The target is the cell division protein BolA from Gammaproteobacteria: MNLEEIRQILDTAFPDGKVELEADGDRLTLALVSDRFEGLNRVKRQQLVYSPLKDMISSGAVHAVTMSTITPQEAES

The starting binder is an antibody Fv: VH: EVQLQQSGAELVKPGASVKLSCTASGFKIEYEILHWVKQRPEQGLEWIGRINAVDGNTKYDPKFQGKATITADTSSNAAYLQLSSLTSEDTAVYFCARGLEYLDYWGQGTLVTVSS VL: DIVLTQSPASLAVSLGQRATISCRASESLSYNGIDSVHWYQQKPGQPPKLLIYRTSNLESGIPTRFSGSGSRTDFTLTINPVEADDVATYYCQQKYGTRMAFGGGTKLEIK

Here is the predicted structure of the unmutated complex.
């Protein structure tokens, strides 16, 4: 799994985002804080993150993805 | 306000076990990764391991396999570190901290003293 | 396994001068991790506090006289100008797979 490539993809898709990544073999865990999640439910937030990553997931480069998707306001107190 | 409140200092005998707690406020642990870090007197930081509180998945540094057990309880909003078969080498401050790549908030630390 | 080597182990700097602290990783993580480090300040009797994340990003509430740079295996924390409040030990840290490595620490003193 190439975490640098994944970070670049997510930084491009979420230019205001604070991205954290962890690889455990082909399992990816990510935490993403972005204003782009404002007004979106959990399913729509996950779709927004999944879309730029879908080629890596469908190719088997990433087998499973665990996501935390919150706004900056949700991340504070 | 984000806080990680750790349990109080422990004075324990060699061979015993101890269980330390770390209670979160200002966030829910089910959305975070919690870590434990050891610091012996006047020494650096050693990563022990971490837990994903949602599924209980844990990872440990090989040095702490069999020594440390990390658990979490989302209903109490707390994580725990159990240390077994204590020796003088386990005398240290133990910190809990949250984060995935880096640790953005740390508890105040718990001093464990193992006295012969 | 990643070893982070910090230098110097201790450093004395005059008020108003520049302090430079180095962190070197034993290998690059380009495909199995992310080539970036994070920096923490620890004052006696306190937990570490995050200063810099992902090599060069300043954490909220941290003064701009702290900065970070570097790539691949060589990383630097710069404090300019040094103030009395900066007396502390500084640690670098790197995420490596599901594990973390810390540098050995650099003590900063005012001379």
């Amino acid at each position: 799994m190439n975490l640098e490539e994944i970070r670049q993809i997510l930084d491009t898709a979420f230019p205001d985002g604070k991205v954290e990544l962890e690889a455990d073999g082909d399992r990816l865990t990510l935490a993403l804080v972005s204003d782009r999640f404002e007004g979106l439910n959990r399913v729509k937030r996950q779709q927004l993150v999944y879309s730029p990553l879908k080629d890596m997931i469908s190719s088997g480069a990433v087998h499973a993805v665990t996501m935390s998707t919150i706004t900056p306001q949700e991340a504070e107190s | 306000e984000v806080q990680l409140q750790q349990s109080g200092a422990e004075l324990v005998k060699p061979g015993a076990s101890v269980k330390l707690s770390c209670t979160a406020s200002g966030f829910k642990i089910e959305y975070e990764i919690l870590h434990w870090v050891k610091q012996r007197p006047e020494q650096g930081l050693e990563w022990i391991g971490r837990i994903n509180a949602v599924d209980g998945n844990t990872k440990y540094d090989p040095k702490f396999q069999g020594k440390a057990t990390i658990t979490a309880d989302t209903s109490s909003n707390a994580a725990y570190l159990q240390l077994s078969s204590l020796t003088s080498e386990d005398t240290a401050v133990y910190f809990c901290a949250r984060g995935l790549e880096y640790l953005d908030y740390w508890g105040q630390g718990t001093l464990v003293t193992v006295s012969s | 396994d990643i070893v982070l080597t910090q230098s110097p182990a201790s450093l004395a700097v005059s008020l108003g001068q520049r302090a430079t602290i180095s962190c070197r990783a034993s290998e690059s993580l380009s495909y199995n991790g992310i080539d970036s480090v994070h920096w923490y300040q620890q004052k006696p009797g306190q937990p570490p506090k995050l200063l810099i994340y992902r090599t060069s990003n300043l954490e909220s509430g941290i003064p701009t006289r702290f900065s970070g740079s570097g790539s691949r295996t060589d990383f630097t924390l710069t404090i300019n100008p040094v103030e009395a409040d900066d007396v502390a030990t500084y640690y670098c840290q790197q995420k490596y797979g599901t594990r973390m490595a810390f540098g050995g620490g650099t003590k900063l003193e005012i001379k």

The Fv sits over a target strand running from Lys18 to Asp24 and a neighboring helix bearing Leu3, Arg7 and Asp11. Heavy Leu100 and Glu101 lie against the strand, surrounded by salt bridges to target Arg7, Asp11, Lys18, Glu22 and Asp24. Binder residues are marked heavy or light, and numbering is sequential along each chain. All structures and effects on binding are inferred from computational predictions, not measured. Each trial modifies the parent sequence, the best design up to that point.

## Trial 1: heavy D55E

This replacement lengthens heavy Asp55 in CDR-H2, which only grazes target Arg27. Computed binding is essentially unchanged, and the parent sequence stays. The glutamate forms a salt bridge with target Arg27 and a hydrogen bond to Thr66, perhaps offset by the cost of desolvating and ordering a flexible side chain.

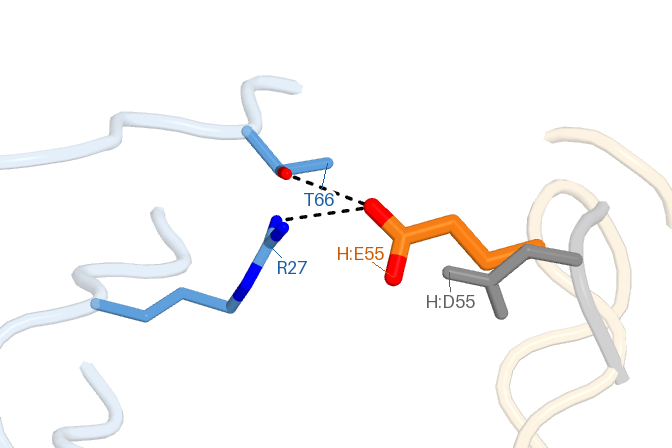
Heavy D55E is shown with the old side chain in gray, the new one in orange, and target Arg27 and Thr66 in blue. Here and below, any dashes link polar atoms that lie close in one sampled model; some don't hold up in repeat predictions, and the text doesn't count them.

## Trial 2: heavy E30K

Heavy Glu30 in CDR-H1, which has no lasting target contact, becomes lysine. The calculation is indifferent, and the replacement is dropped. Although heavy Val54 gains contact with target Thr66, the lysine finds no partner, which probably explains why reversing the charge matters little.

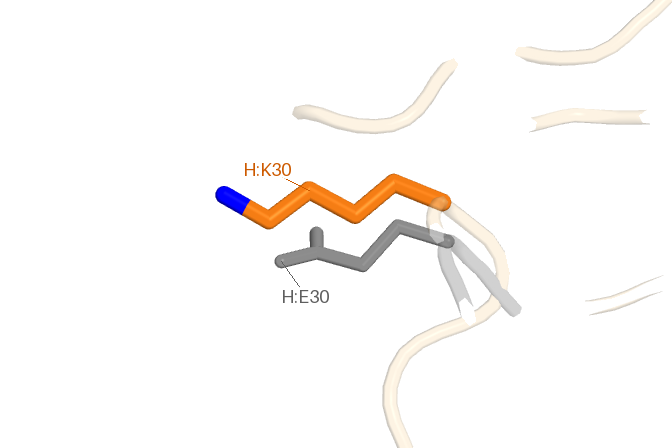
Heavy E30K is shown with no target residue near enough to draw.

## Trial 3: light D35N and K95Y

Light Asp35, at the fringe of target Glu4, becomes asparagine, while light Lys95, which lies against target Glu22 and forms a salt bridge with it, becomes tyrosine. The pair is predicted to impair binding and is discarded. No reliable pose emerges. Losing the salt bridge is a plausible cause, but neither replacement is tested alone.

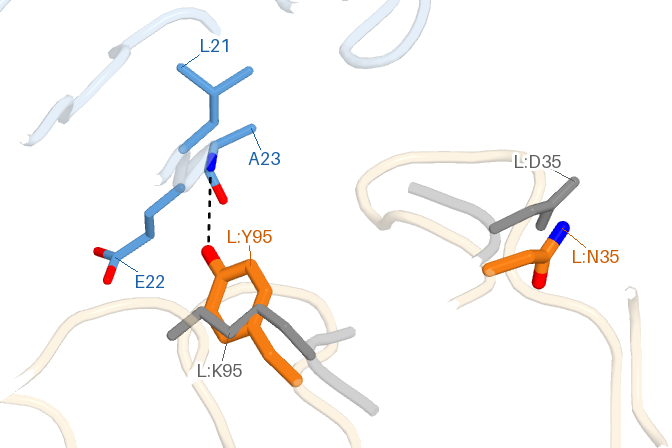
Light K95Y and D35N appear with target Leu21, Glu22 and Ala23.

## Trial 4: heavy L100H

Histidine replaces heavy Leu100 in CDR-H3, which makes a backbone hydrogen bond to target Glu20 and nestles among Glu20, Leu21, Glu22, Thr29 and Leu30. Computed binding goes down sharply, so leucine stays. The complex cannot be modelled with confidence; a flat, polar ring may fit poorly where a branched hydrocarbon sat.

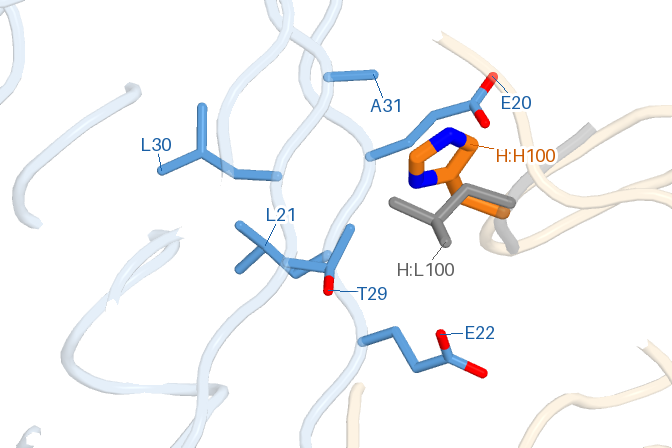
Heavy L100H appears with target Glu20 to Glu22 and Thr29 to Ala31.

## Trial 5: heavy G99V

Valine adds a side chain at heavy Gly99, which just brushes target Glu20. The replacement is disfavored by the calculation and is not kept. Its contacts are uncertain, but a branched side chain could crowd or reshape the loop that presents heavy Leu100.

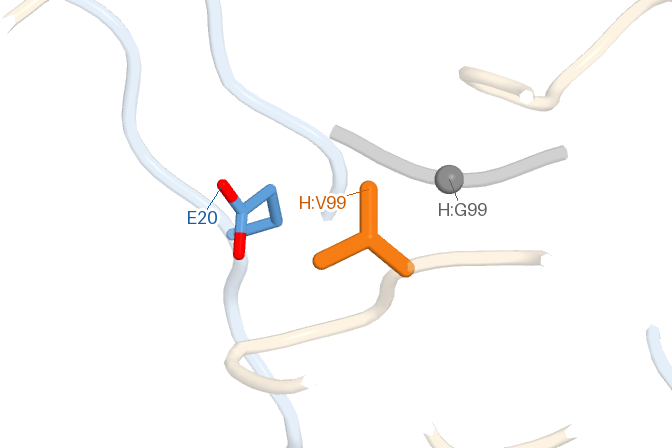
Heavy G99V is shown beside target Glu20.

## Trial 6: light S36E

Light Ser36 in CDR-L1, with no consistent target contact, becomes glutamate. This is predicted to improve binding and enters the parent sequence. The glutamate forms a salt bridge with target Arg7, while light Ile34 trades contact with target Leu21 for Glu4. The added negative charge may also ease repulsion between target Arg7 and nearby light Arg54.

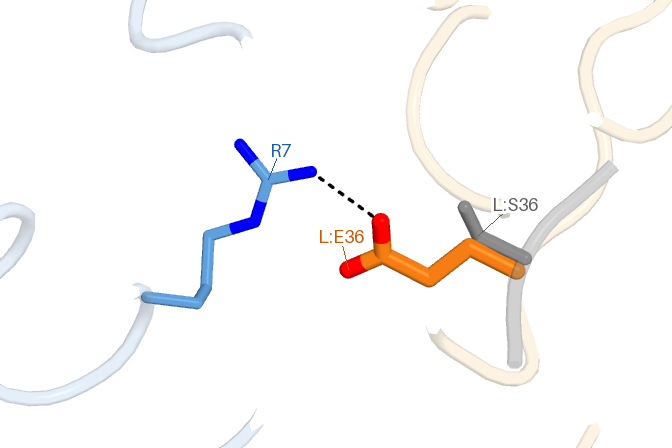
Light S36E is shown beside target Arg7.

## Trial 7: heavy Y31F

This replacement removes the hydroxyl from heavy Tyr31, which is in marginal contact with target Ser68. Predicted binding holds level, so tyrosine remains. The phenylalanine rests against target Arg42, and light Ile34 loses contact with target Glu4. The hydroxyl seems to contribute little.

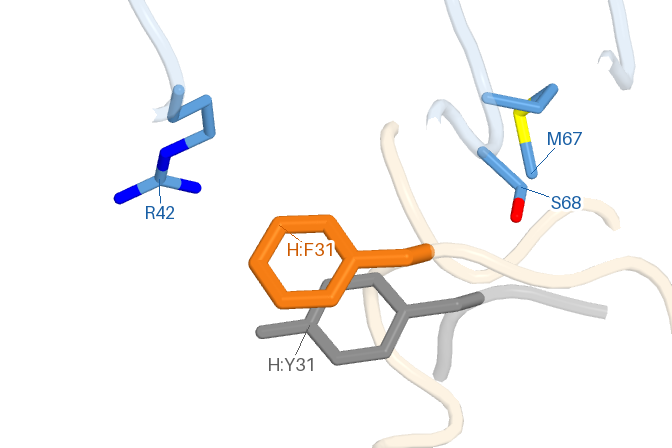
Heavy Y31F appears with target Arg42, Met67 and Ser68.

## Trial 8: light R54N

Asparagine replaces light Arg54 in CDR-L2, which lies against target Arg7 despite their like charges and forms a salt bridge with Asp11. The replacement is expected to hurt binding and is set aside. The resulting pose is unreliable. A short, neutral amide cannot keep the salt bridge, whose value probably exceeds any relief from repulsion.

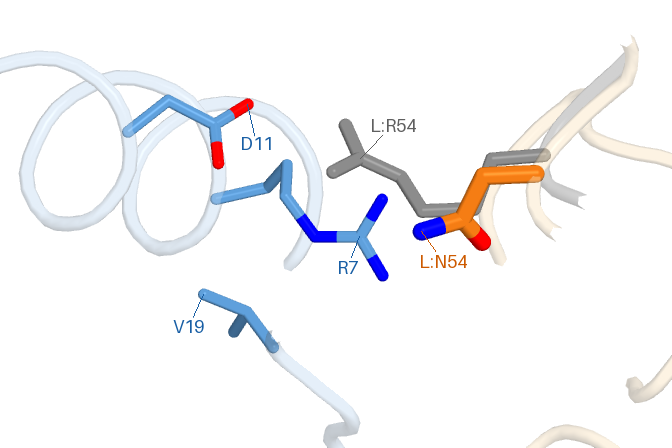
Light R54N appears with target Arg7, Asp11 and Val19.

## Trial 9: heavy E32F

Heavy Glu32 in CDR-H1, which has no stable partner on the target, becomes phenylalanine. Computed binding goes up greatly, and this design becomes the parent sequence. The ring settles against target Ile70 and Ala75. Heavy Val2 now meets target Glu76, and heavy Gly26 and Tyr31 make backbone hydrogen bonds to target Ser77 and Ser68, respectively. Covering a nonpolar patch that offers little to a carboxylate appears to seat the whole loop.

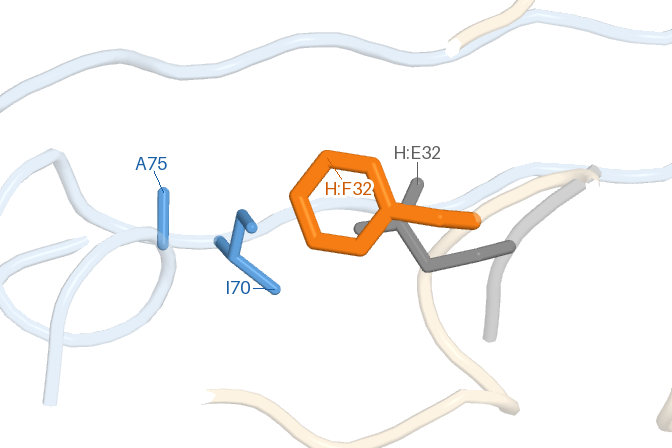
Heavy E32F appears with target Ile70 and Ala75.

## Trial 10: light T98L

Leucine replaces light Thr98 in CDR-L3, which rests on target Glu22 and Asp24. The calculation shows no clear preference, and threonine stays. Leucine touches the same acidic residues, which probably offer little reward for extra hydrocarbon. Elsewhere, heavy Ile33 gains target Met67, but heavy Tyr31 and Phe32 lose target Ile70, and the hydrogen bond to Ser68 disappears.

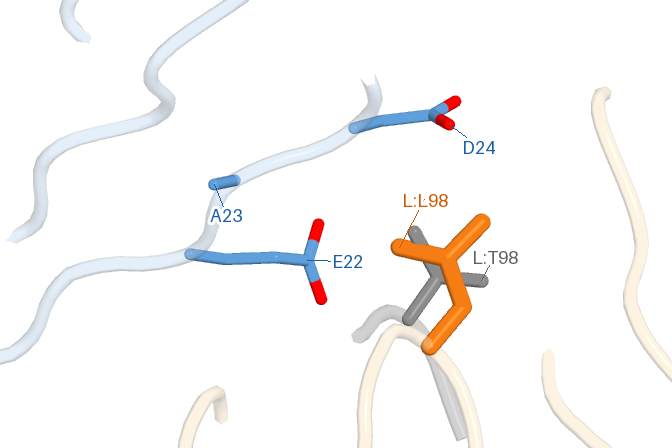
Light T98L appears with target Glu22, Ala23 and Asp24.

## Trial 11: heavy Y31R

Heavy Tyr31, now touching target Ile70 and making a backbone hydrogen bond to Ser68, becomes arginine. Expected binding is about the same, leaving the parent sequence in place. Arginine preserves both interactions, plausibly because the hydrogen bond needs no particular side chain and its aliphatic stem can stand in for the ring.

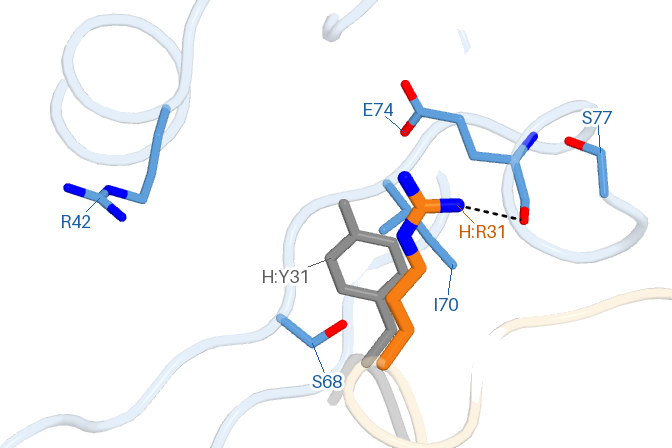
Heavy Y31R appears with target Arg42, Ser68, Ile70, Glu74 and Ser77.

## Trial 12: heavy L100D

Aspartate replaces heavy Leu100 where it spans target Glu20 to Glu22, Thr29 and Leu30. This is predicted to weaken binding severely and is rejected. No dependable structure results. The likely penalty combines lost nonpolar contact with a negative charge placed near target Glu20 and Glu22.

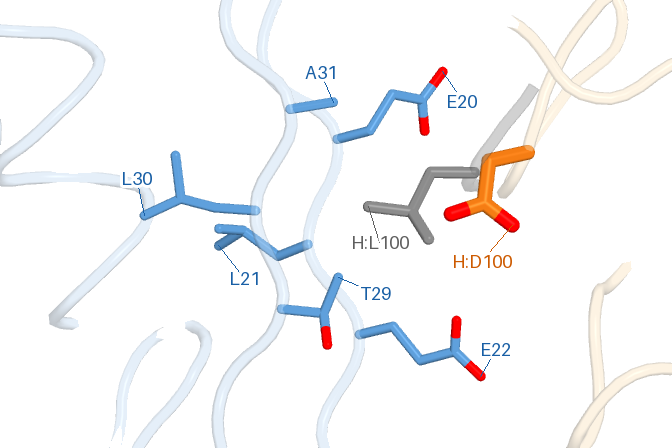
Heavy L100D appears with target Glu20 to Glu22 and Thr29 to Ala31.

## Trial 13: heavy F32H

Heavy Phe32, which covers target Ile70 and Ala75, becomes histidine. Computed binding goes down, and phenylalanine is retained. Histidine makes no persistent target contact, suggesting that a smaller, more polar ring cannot hold this patch.

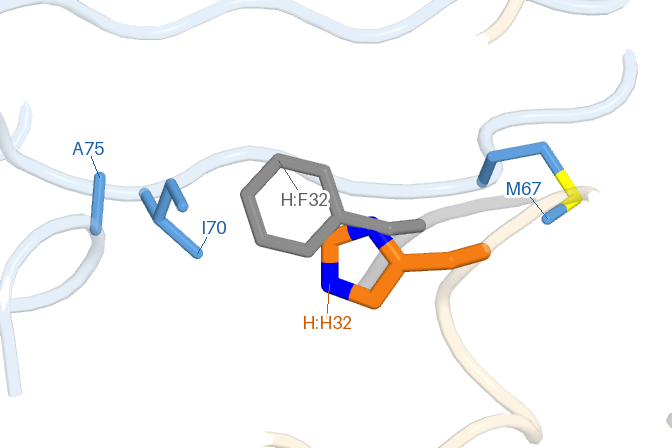
Heavy F32H appears with target Met67, Ile70 and Ala75.

## Trial 14: heavy F32L

Leucine offers an aliphatic alternative to heavy Phe32 at target Ile70 and Ala75. It is disfavored by the calculation and is not carried forward. Leucine also fails to engage the target steadily, so the patch seems to need the reach and broad face of phenylalanine as well as hydrophobicity.

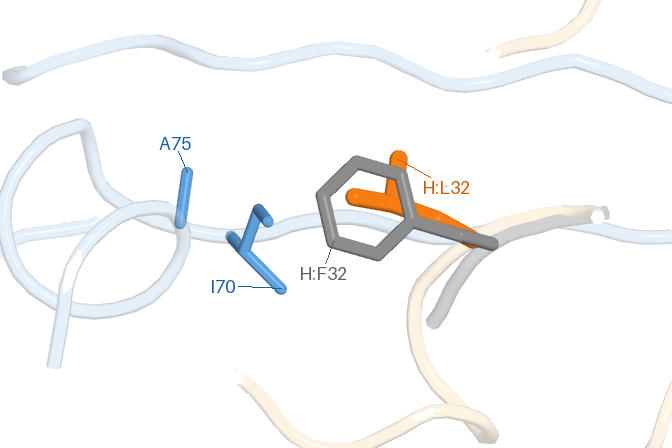
Heavy F32L appears with target Ile70 and Ala75.

## Trial 15: heavy L100F

Heavy Leu100, set among target Glu20 to Glu22, Thr29 and Leu30, is enlarged to phenylalanine. The replacement is predicted to impair binding greatly, so the parent sequence stands. The new residue keeps the backbone hydrogen bond and contact with target Glu20, Thr29 and Leu30, and gains Ala31, but loses Leu21 and Glu22. Together with the histidine and aspartate results, this suggests that the site selects for leucine's shape.

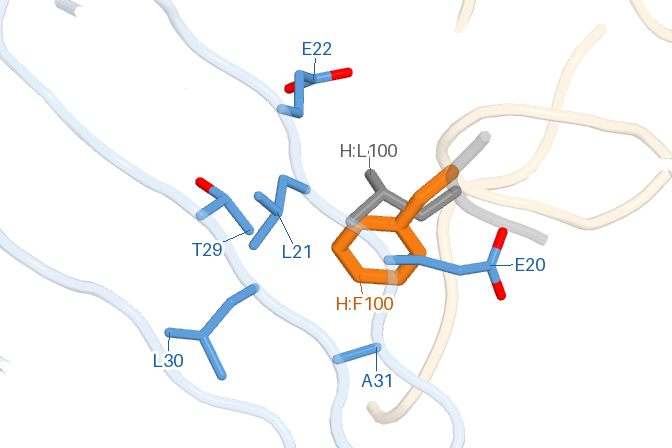
Heavy L100F appears with target Glu20 to Glu22 and Thr29 to Ala31.

## Trial 16: heavy Y31H and light Y31S

Histidine replaces heavy Tyr31, which contacts target Ser68 and Ile70, and serine replaces light Tyr31, which skims target Met1. Together they are predicted to strengthen binding, and both join the parent sequence. Histidine keeps the tyrosine's interactions, serine only brushes target Met1 and Leu3, and heavy Leu100 exchanges target Leu30 for Ala31. These small shifts do not explain the gain, and neither replacement can be credited alone.

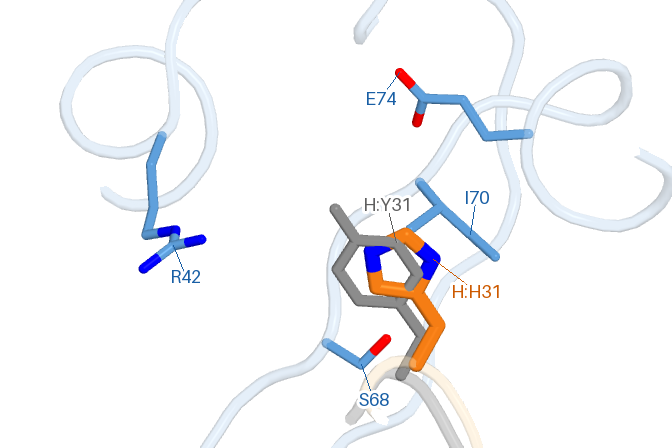
Heavy Y31H appears with target Arg42, Ser68, Ile70 and Glu74.

## Trial 17: heavy G99P and light N32L

Heavy Gly99 becomes proline and light Asn32 becomes leucine; the old residues scarcely reach target Glu20 and Leu3, respectively. The combination is expected to hurt binding and is dropped. Proline remains at the edge of target Glu20 and the new leucine meets Met1, Ala23 and Gly25, but heavy Leu100 loses target Thr29 and Ala31. As with valine, replacing the glycine may distort CDR-H3, although the light-chain replacement could also contribute.

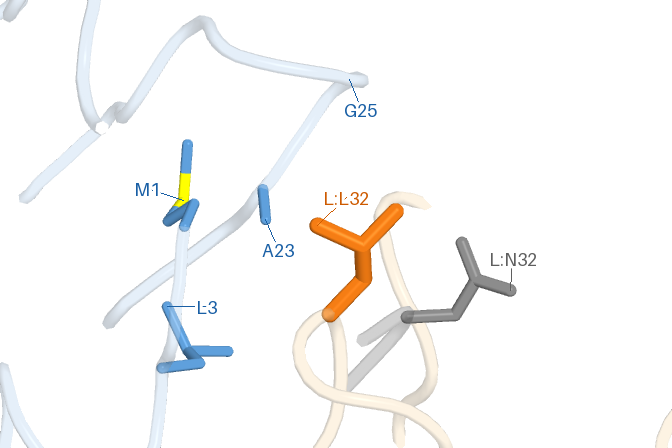
Light N32L appears with target Met1, Leu3, Ala23 and Gly25.

## The resulting design

The best design carries light S36E, heavy E32F, heavy Y31H and light Y31S. Its interface is modelled with confidence, and its predicted binding is far better than that of the starting Fv.

Its sequence is: VH: EVQLQQSGAELVKPGASVKLSCTASGFKIEHFILHWVKQRPEQGLEWIGRINAVDGNTKYDPKFQGKATITADTSSNAAYLQLSSLTSEDTAVYFCARGLEYLDYWGQGTLVTVSS VL: DIVLTQSPASLAVSLGQRATISCRASESLSSNGIDEVHWYQQKPGQPPKLLIYRTSNLESGIPTRFSGSGSRTDFTLTINPVEADDVATYYCQQKYGTRMAFGGGTKLEIK

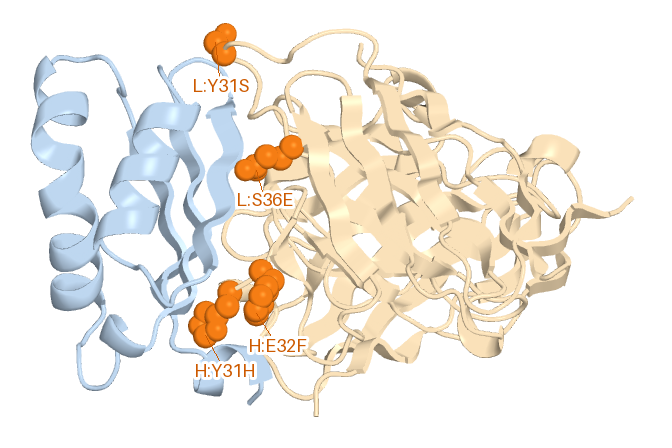
The final complex shows the target in pale blue and the binder in pale orange, with side chains that differ from the start as orange spheres.

## What the predictions favor

The predictions favor two closely fitted nonpolar anchors: leucine at heavy 100, against the target strand around Glu20 to Glu22, and phenylalanine at heavy 32, against target Ile70 and Ala75. They are not interchangeable, since each position fares worse with the other's side chain.

Around these anchors, the favored design matches the target's charges. Light Glu36 and heavy Glu101 pair with target Arg7, light Arg54 with target Asp11, and light Lys95 and heavy Arg50 with target Glu22. Among these, only light 36 and 54 are tested individually. Heavy 31 tolerates varied side chains, and the replacements at heavy 30, heavy 55 and light 98 make little computed difference, even when one adds a salt bridge.

The predictions argue against polar or differently shaped residues at either anchor, against removing the positive charge that faces target Asp11, and against a bulkier residue in place of heavy Gly99. Giving up the salt bridge from light Lys95 to target Glu22 is probably also best avoided.